Shaping a minibinder against a bacterial RNase H domain

A glutamine stands near the end of one of the target's helices, able to both give and accept hydrogen bonds amid a surface rich in lysines and glutamates. The target is a bacterial RNase H type-1 domain-containing protein, or possibly one domain of it, and the binder is a helical design of 73 residues. Every structure and outcome here is a model's prediction, plausible but untested by experiment.

Target sequence: MQTKQNHKIIIYTDGGARGNPGPAAIGAVIGDPSNKLGASKTYAETIGKTTNNVAEYKAVIMAIKKAEELFGKAKAKETEIEIRSDSELLVKQQKGEYKIKEESLKKLSAEIGVLKQNFKEISFVAIRREKNKEADKLVNQALDA

Starting binder: SLEDVERLKRNINSLDMAFDYFFEEYIKAKKAGDEEEARALKKLLMKITTMMIGNIIELEKEKREYAEELAQQ

Backbone model:
């Protein structure tokens, strides 16, 4: 039985580089909280040489774009997204608690700001690294391939 | 609702910050003579402005509805 509350999709993101900067990859686990489907979708890709922080931001951008592709524009506008990340810096910056000073991160944050409008809302939650194991595994698998 | 009011405020702030960033990039492209980039950025800035206006209109509607609800208590 569905509740009358807005449907919330939970997304786990991770990004990392081997070296800072170094070869980097990003990963996302997009939950399908519909009781009808039950399955999550996973995505991963390499993104070339960059820093850990840039990778974390690019993972969020990939995840938002993939979620819109999965749900379609009409459904996305009615969907709330909760992004879970083990990057406390990213989460605090996206919540407006920390200023973004690095130009590369300012660009990525601006892109997130535009992409957020495709959904009813996108919120950010910091989680411990041990709670982000599946997304981390995707990143490492992409780097090892 | 009050939650909707706060959500719309957050959306407007995010769009305002994005506008500021891309407007600076637009100015750089114009100064560099990169007309293709400048044209793409102008289109993006117009899209951001349109989204901002939509959020502002909805915000004003939500604020009126919330104020009317309080007046009925």
């Amino acid at each position: 039985m569905q509740t009358k509350q807005n449907h919330k999709i939970i997304i786990y993101t991770d990004g990392g580089a081997r070296g800072n900067p170094g070869p980097a990859a990003i990963g996302a686990v997009i939950g399908d909280p519909s009781n009808k489907l039950g399955a999550s979708k996973t995505y991963a890709e390499t993104i070339g040489k960059t820093t850990n922080n840039v990778a974390e931001y690019k993972a969020v951008i990939m995840a938002i774009k993939k979620a819109e592709e999965l749900f379609g524009k009409a459904k996305a506008k009615e969907t709330e997204i909760e992004i879970r990340s083990d990057s406390e810096l990213l989460v605090k910056q996206q919540k407006g608690e920390y200023k973004i000073k690095e130009e590369s991160l300012k660009k990525l944050s601006a892109e997130i700001g535009v992409l957020k409008q495709n959904f009813k809302e996108i919120s950010f939650v910091a989680i411990r690294r041990e709670k982000n194991k599946e997304a981390d595994k995707l990143v490492n698998q992409a780097l090892d391939a | 609702s009050l939650e909707d009011v706060e959500r719309l405020k957050r959306n407007i702030n995010s769009l305002d910050m994005a506008f500021d960033y891309f407007f600076e990039e637009y100015i750089k492209a114009k100064k560099a003579g990169d007309e293709e980039e400048a044209r793409a950025l102008k289109k993006l800035l117009m899209k951001i402005t349109t989204m901002m206006i939509g959020n502002i209109i909805e915000l004003e509607k939500e604020k009126r509805e919330y104020a009317e609800e309080l007046a009925q208590q």

That glutamine is the target's Q117, initially touched by L15 on the binder's first helix and by M51 and N55 on its second. The binder's first helix runs from target K120 and E121 at one end of the site to K106, K107 and A110 at the other. All swaps are in the binder, and each variant is built on and compared with the baseline, the best design so far.

What does R10->Y do on the binder's first helix? It is predicted to diminish binding sharply. Arginine forms a salt bridge with E121 on a target strand, whereas tyrosine only grazes target K95 and G96. Binder R7 also comes away from target K120. A neutral ring probably cannot replace the charge pairing, and the starting design remains the baseline.

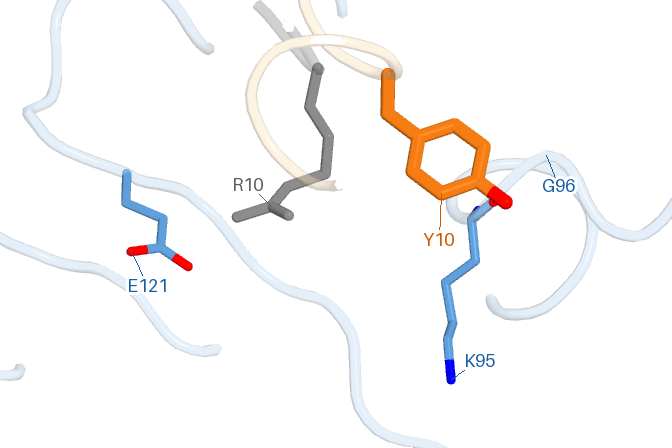
R10->Y with target K95, G96 and E121; close-ups show the old side chain in gray, the new in orange and target residues in blue. Each close-up shows one of several predicted models, with close polar atoms joined by dashes; some don't hold up in repeat predictions, and the text doesn't count them.

How do R7->K and Y21->N fare together? This variant is expected to be a much weaker binder and is set aside. In the baseline, R7 rests against target K120 and E121, while Y21 covers target K106, K107 and A110. The model cannot place the variant on the target with confidence, so there are no reliable new contacts to explain the result or single out either swap.

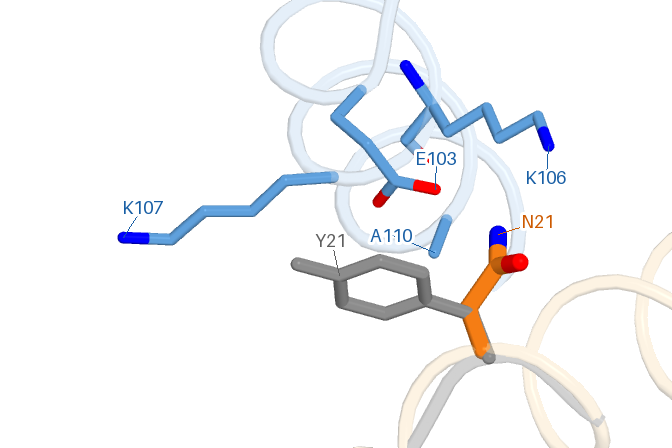
Y21->N with target E103, K106, K107 and A110, the variant overlaid on the earlier design's pose.

What comes of adding a hydroxyl with F22->Y? The swap is predicted to boost binding and enters the baseline. Both rings lie against target A110, whose small side chain leaves room for a broad partner. The hydroxyl may suit the polar surroundings, but no new contact accounts for the gain.

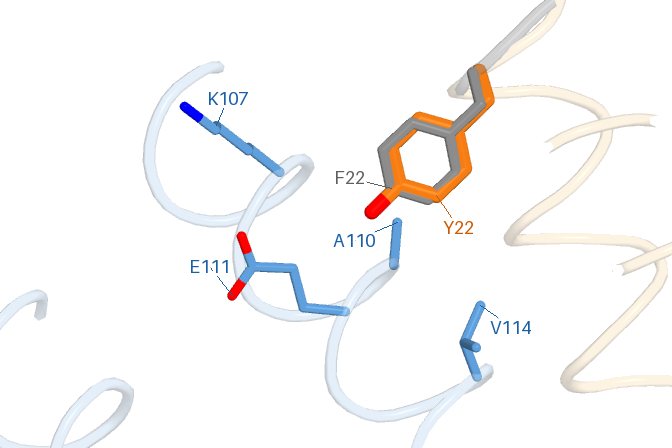
F22->Y with target K107, A110, E111 and V114.

And S14->D, partway along the same helix? The result is expected to be a stronger binder and becomes the baseline. Serine's hydrogen bond to target K116 gives way to a salt bridge, and binder N11 now settles against target Q117. A short acidic side chain seems well placed to meet the lysine's positive charge.

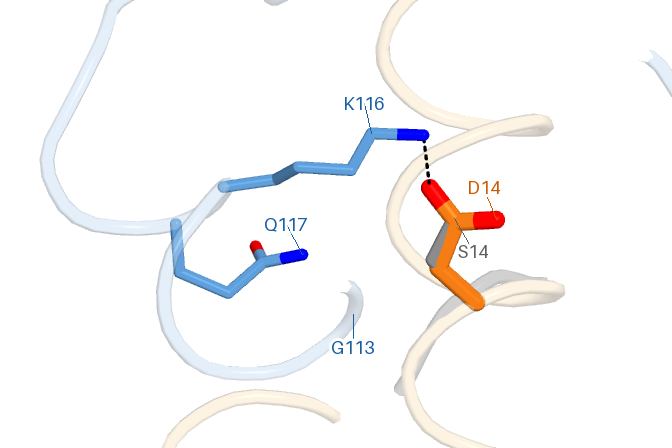
S14->D with target G113, K116 and Q117.

What happens when R7->L removes a positive charge? Predicted binding is about the same, so the baseline keeps arginine. Leucine still leans on target E121, though it no longer reaches K120. This suggests that neither the charge at position 7 nor its contact with K120 is essential here.

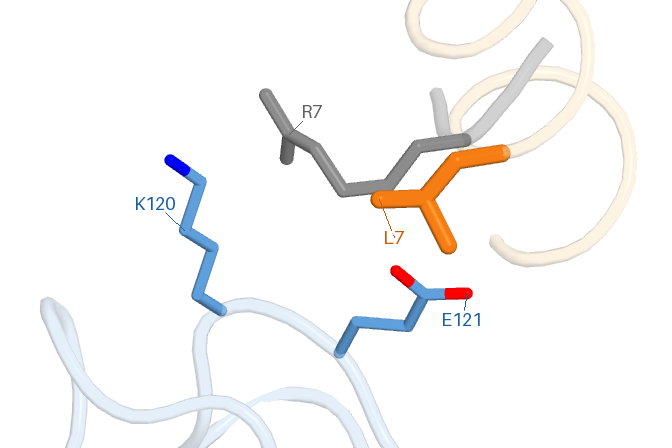
R7->L with target K120 and E121.

How does the design respond to Y22->T? It is expected to be a far weaker binder, and tyrosine stays. The ring lies on target A110, but threonine makes no lasting contact with the target. Binder R7 also loses its hold on target E121, while binder M51 picks up target V114. Threonine is probably too short to span the gap, and its branched shape is less suited to a helix.

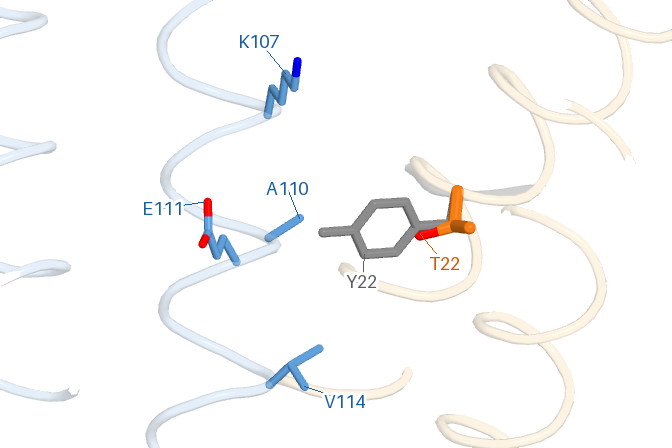
Y22->T with target K107, A110, E111 and V114.

What about R7->Y with Y22->H? The pair is predicted to diminish binding and is dropped. Y7 keeps contact with target E121 and trades K120 for a hydrogen bond to the backbone of target I122. H22 only brushes target A110, where tyrosine sat firmly. Binder M51 gains target V114, but the R10 salt bridge to target E121 and the N11 contact with target Q117 disappear. Either the smaller ring at 22 or the disturbance around 7 could be responsible.

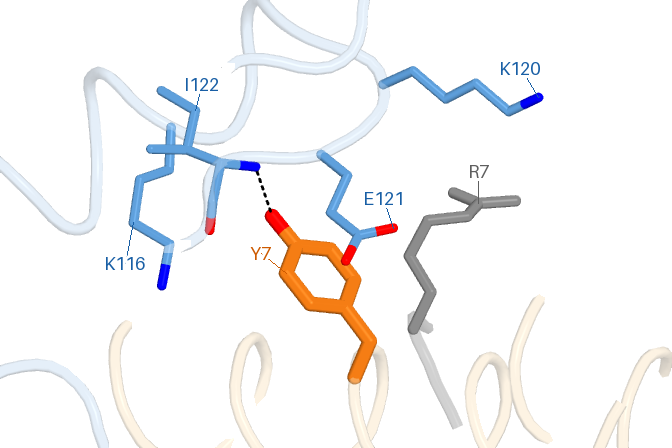
R7->Y with target K116, K120, E121 and I122.

What follows when N11->Q and D14->E each lengthen a side chain by one carbon? Binding is predicted to diminish greatly, and neither swap is kept. Q11 leaves target Q117 to hydrogen-bond with the backbone of target K120. E14 retains the salt bridge to target K116, and binder Y22 gains a hydrogen bond to the backbone of target E111. The contacts alone hardly explain so large a drop, though losing the packing on Q117 or adding flexibility may contribute.

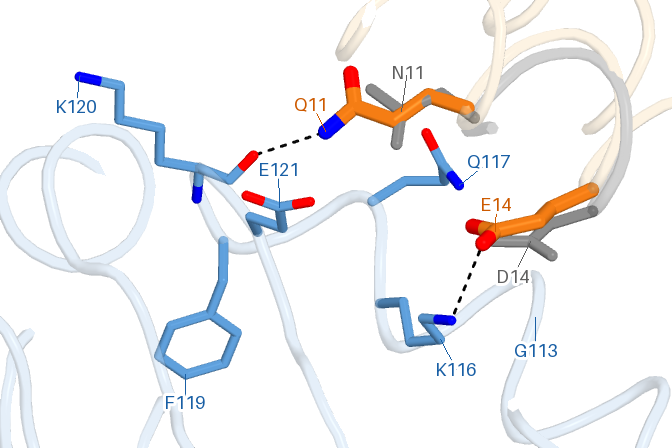
D14->E and N11->Q with target G113, K116, Q117, F119, K120 and E121.

What is the effect of Y21->L alongside I48->V on the second helix? The variant is expected to be a much weaker binder, leaving the baseline unchanged. L21 still meets target K106 and K107 but misses A110, and V48 scarcely reaches target V114, which isoleucine packed against. Binder E25 gains a salt bridge to target K107, and binder M51 moves onto V114. These gains apparently cannot offset thinner cover of the site's nonpolar residues, although the two swaps cannot be judged separately.

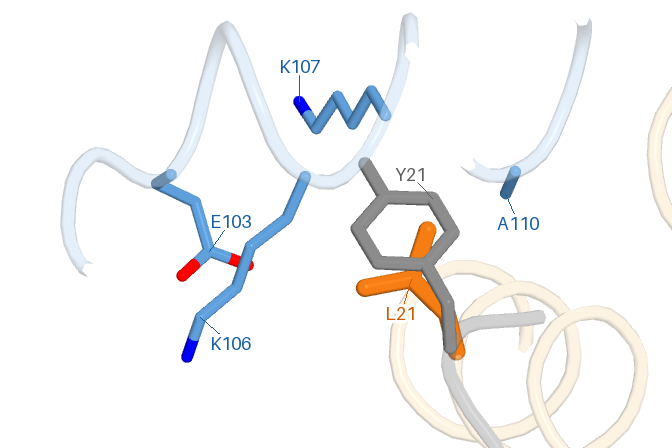
Y21->L with target E103, K106, K107 and A110.

Where do R7->T and R10->A leave the design? Together they are predicted to diminish binding, so both arginines stay. T7 only skims target K120 and E121, and A10 gives up the E121 salt bridge with nothing in its place. The shorter side chains probably leave this end of the site poorly held.

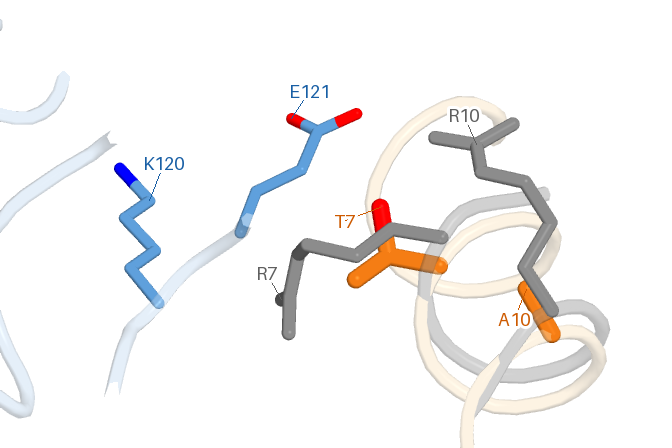
R7->T and R10->A with target K120 and E121.

What does E62->M do, farther along the second helix? Binding is expected to be essentially unchanged, and the swap is not adopted. Neither glutamate nor methionine touches the target consistently, which likely explains why the choice matters so little.

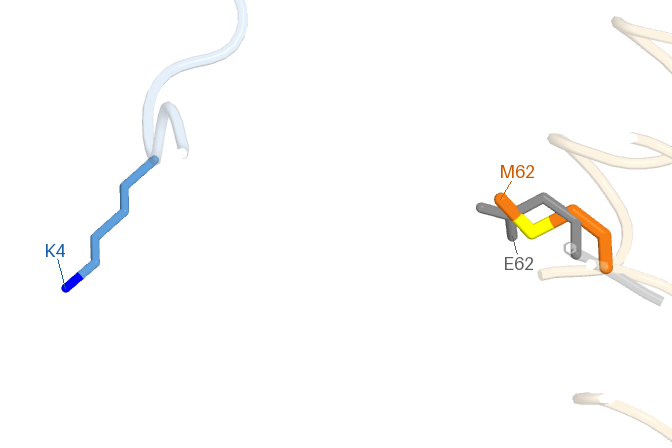
E62->M with target K4.

How does N11->L play out with Y21->V? The pair is predicted to boost binding, and both swaps join the baseline. Where asparagine met only target Q117, leucine packs against both K116 and Q117, and its backbone hydrogen-bonds to Q117. V21 lets go of target K106 but keeps K107 and A110. Elsewhere, binder D14 nestles against K116, binder E25 against K107, and binder Y22 bonds to the backbone of target E111. The nonpolar stems of lysine and glutamine may offer leucine a good surface, and valine may let the helices sit closer, but the credit belongs to the pair.

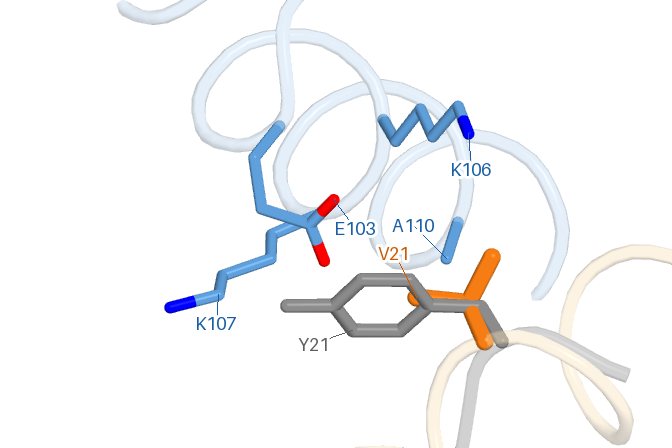
Y21->V with target E103, K106, K107 and A110.

What happens with R7->Q and L11->V? This combination is expected to be a far weaker binder and is discarded. Q7 preserves arginine's hydrogen bond to the target K120 backbone and its contact with E121, but no longer packs on K120. V11 loses target K116 and hardly touches Q117. Binder D14 stops packing on K116, binder N55 loses its hydrogen bond to Q117, and binder K28 comes near the like charge of target K107. Valine may be too short to support the contacts around Q117, though the swap at 7 could contribute too.

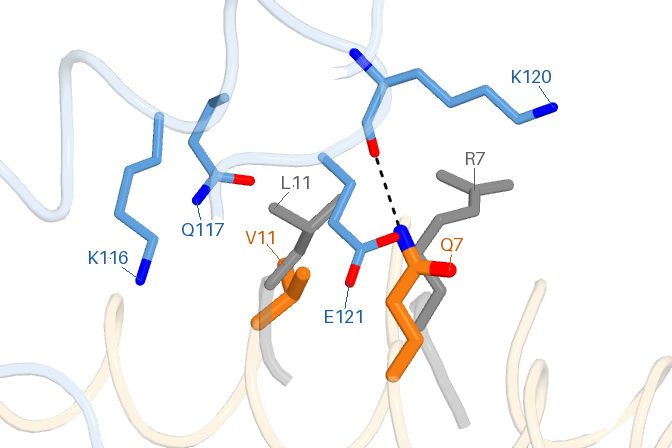
R7->Q and L11->V with target K116, Q117, K120 and E121.

How does R10->Y behave on the present baseline? It is predicted to diminish binding, and R10 is retained. The salt bridge to target E121 goes, tyrosine finds no stable partner, and binder D14 loses its packing against target K116. Seeing a loss on two different baselines strengthens the inference that this charge pair matters.

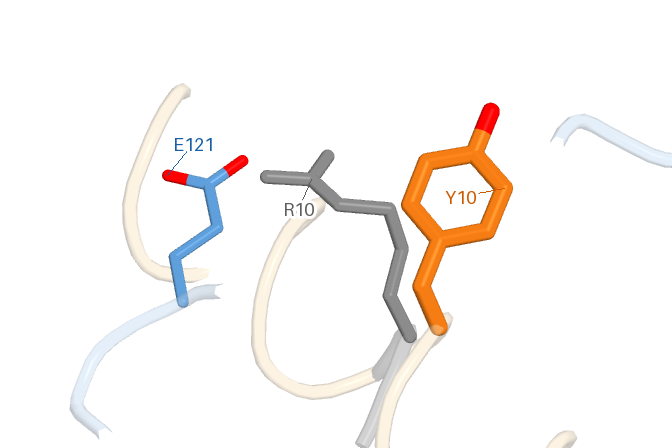
R10->Y with target E121.

What about R7->V combined with E25->R? A much weaker binder is expected, and the baseline stands. V7 loses the hydrogen bond to the target K120 backbone and makes only glancing contact with K120 and E121. E25, despite lying near the like charge of target E103, forms a salt bridge with target K107; R25 still touches that lysine but sets positive against positive. The packing of binder D14 on target K116 and the bond from binder Y22 to target E111 also vanish. Repulsion is a plausible cause, possibly compounded by valine's short reach.

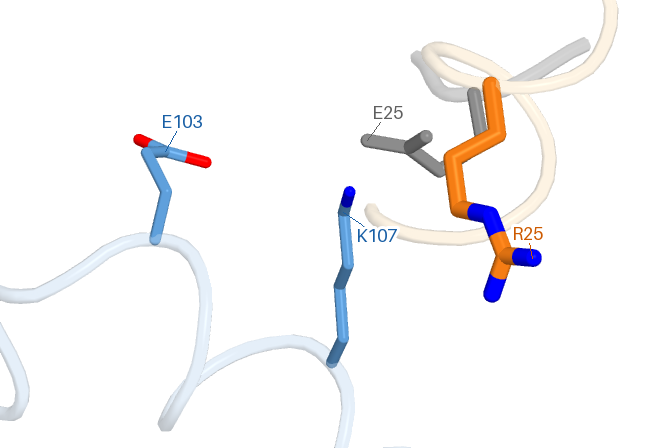
E25->R with target E103 and K107.

What does L11->R change? Predicted binding stays roughly level, so leucine remains. Arginine keeps the packing and backbone hydrogen bond with target Q117, and adds hydrogen bonds to the backbones of target Q117 and F119. It also gives up packing on target K116 and approaches positively charged target K77, while binder R7 sits close to the like charge of target K120. The new bonds and these costs may roughly cancel.

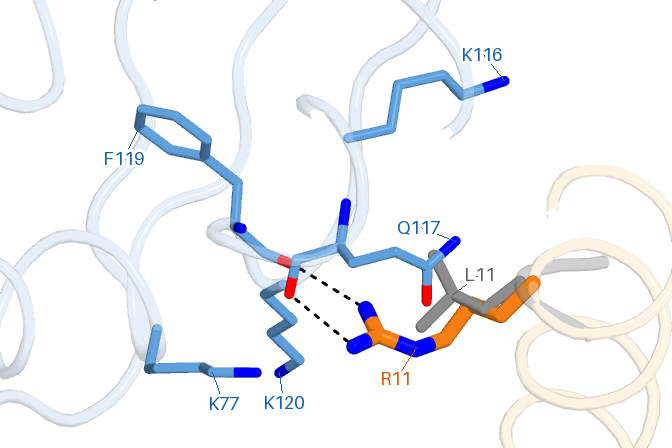
L11->R with target K77, K116, Q117, F119 and K120.

The best design overall carries N11->L, S14->D, Y21->V and F22->Y. It is expected to be a much stronger binder than the starting design, and its interface is modelled with confidence.

Final binder: SLEDVERLKRLINDLDMAFDVYFEEYIKAKKAGDEEEARALKKLLMKITTMMIGNIIELEKEKREYAEELAQQ

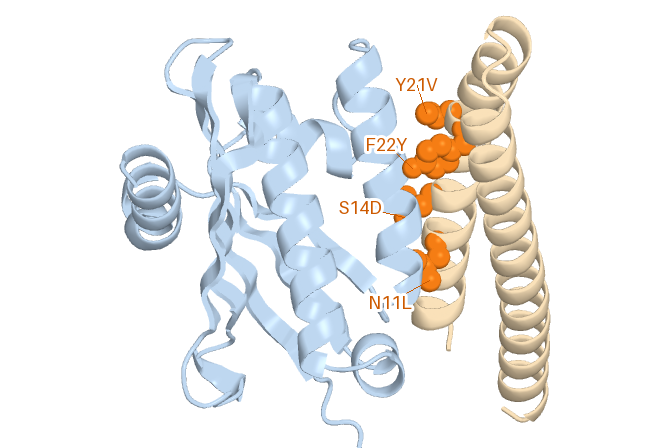
The final complex, with the target in pale blue, the binder in pale orange and side chains that differ from the start as orange spheres.

For this target, the predictions favor nonpolar packing along its helix, supported by matched charges. Binder position 10 does best with arginine facing target E121, and position 14 with aspartate facing target K116. Glutamate at 25 pairs with target K107, though the evidence for it comes from combined swaps. Position 11 suits leucine or arginine, both able to pack on target Q117, which binder L15, M51 and N55 also surround. Target A110 is covered by binder A18, valine at 21 and a large ring at 22, preferably tyrosine, while binder I48 meets target V114.

Binder position 7 tolerates leucine in place of arginine, and position 62 appears to matter little. The predictions argue against removing the charge at 10 or shrinking the ring at 22. With less certainty, because these swaps came in pairs, they also discourage a positive charge at 25, valine at 11 or 48, and lengthening 11 and 14 to glutamine and glutamate.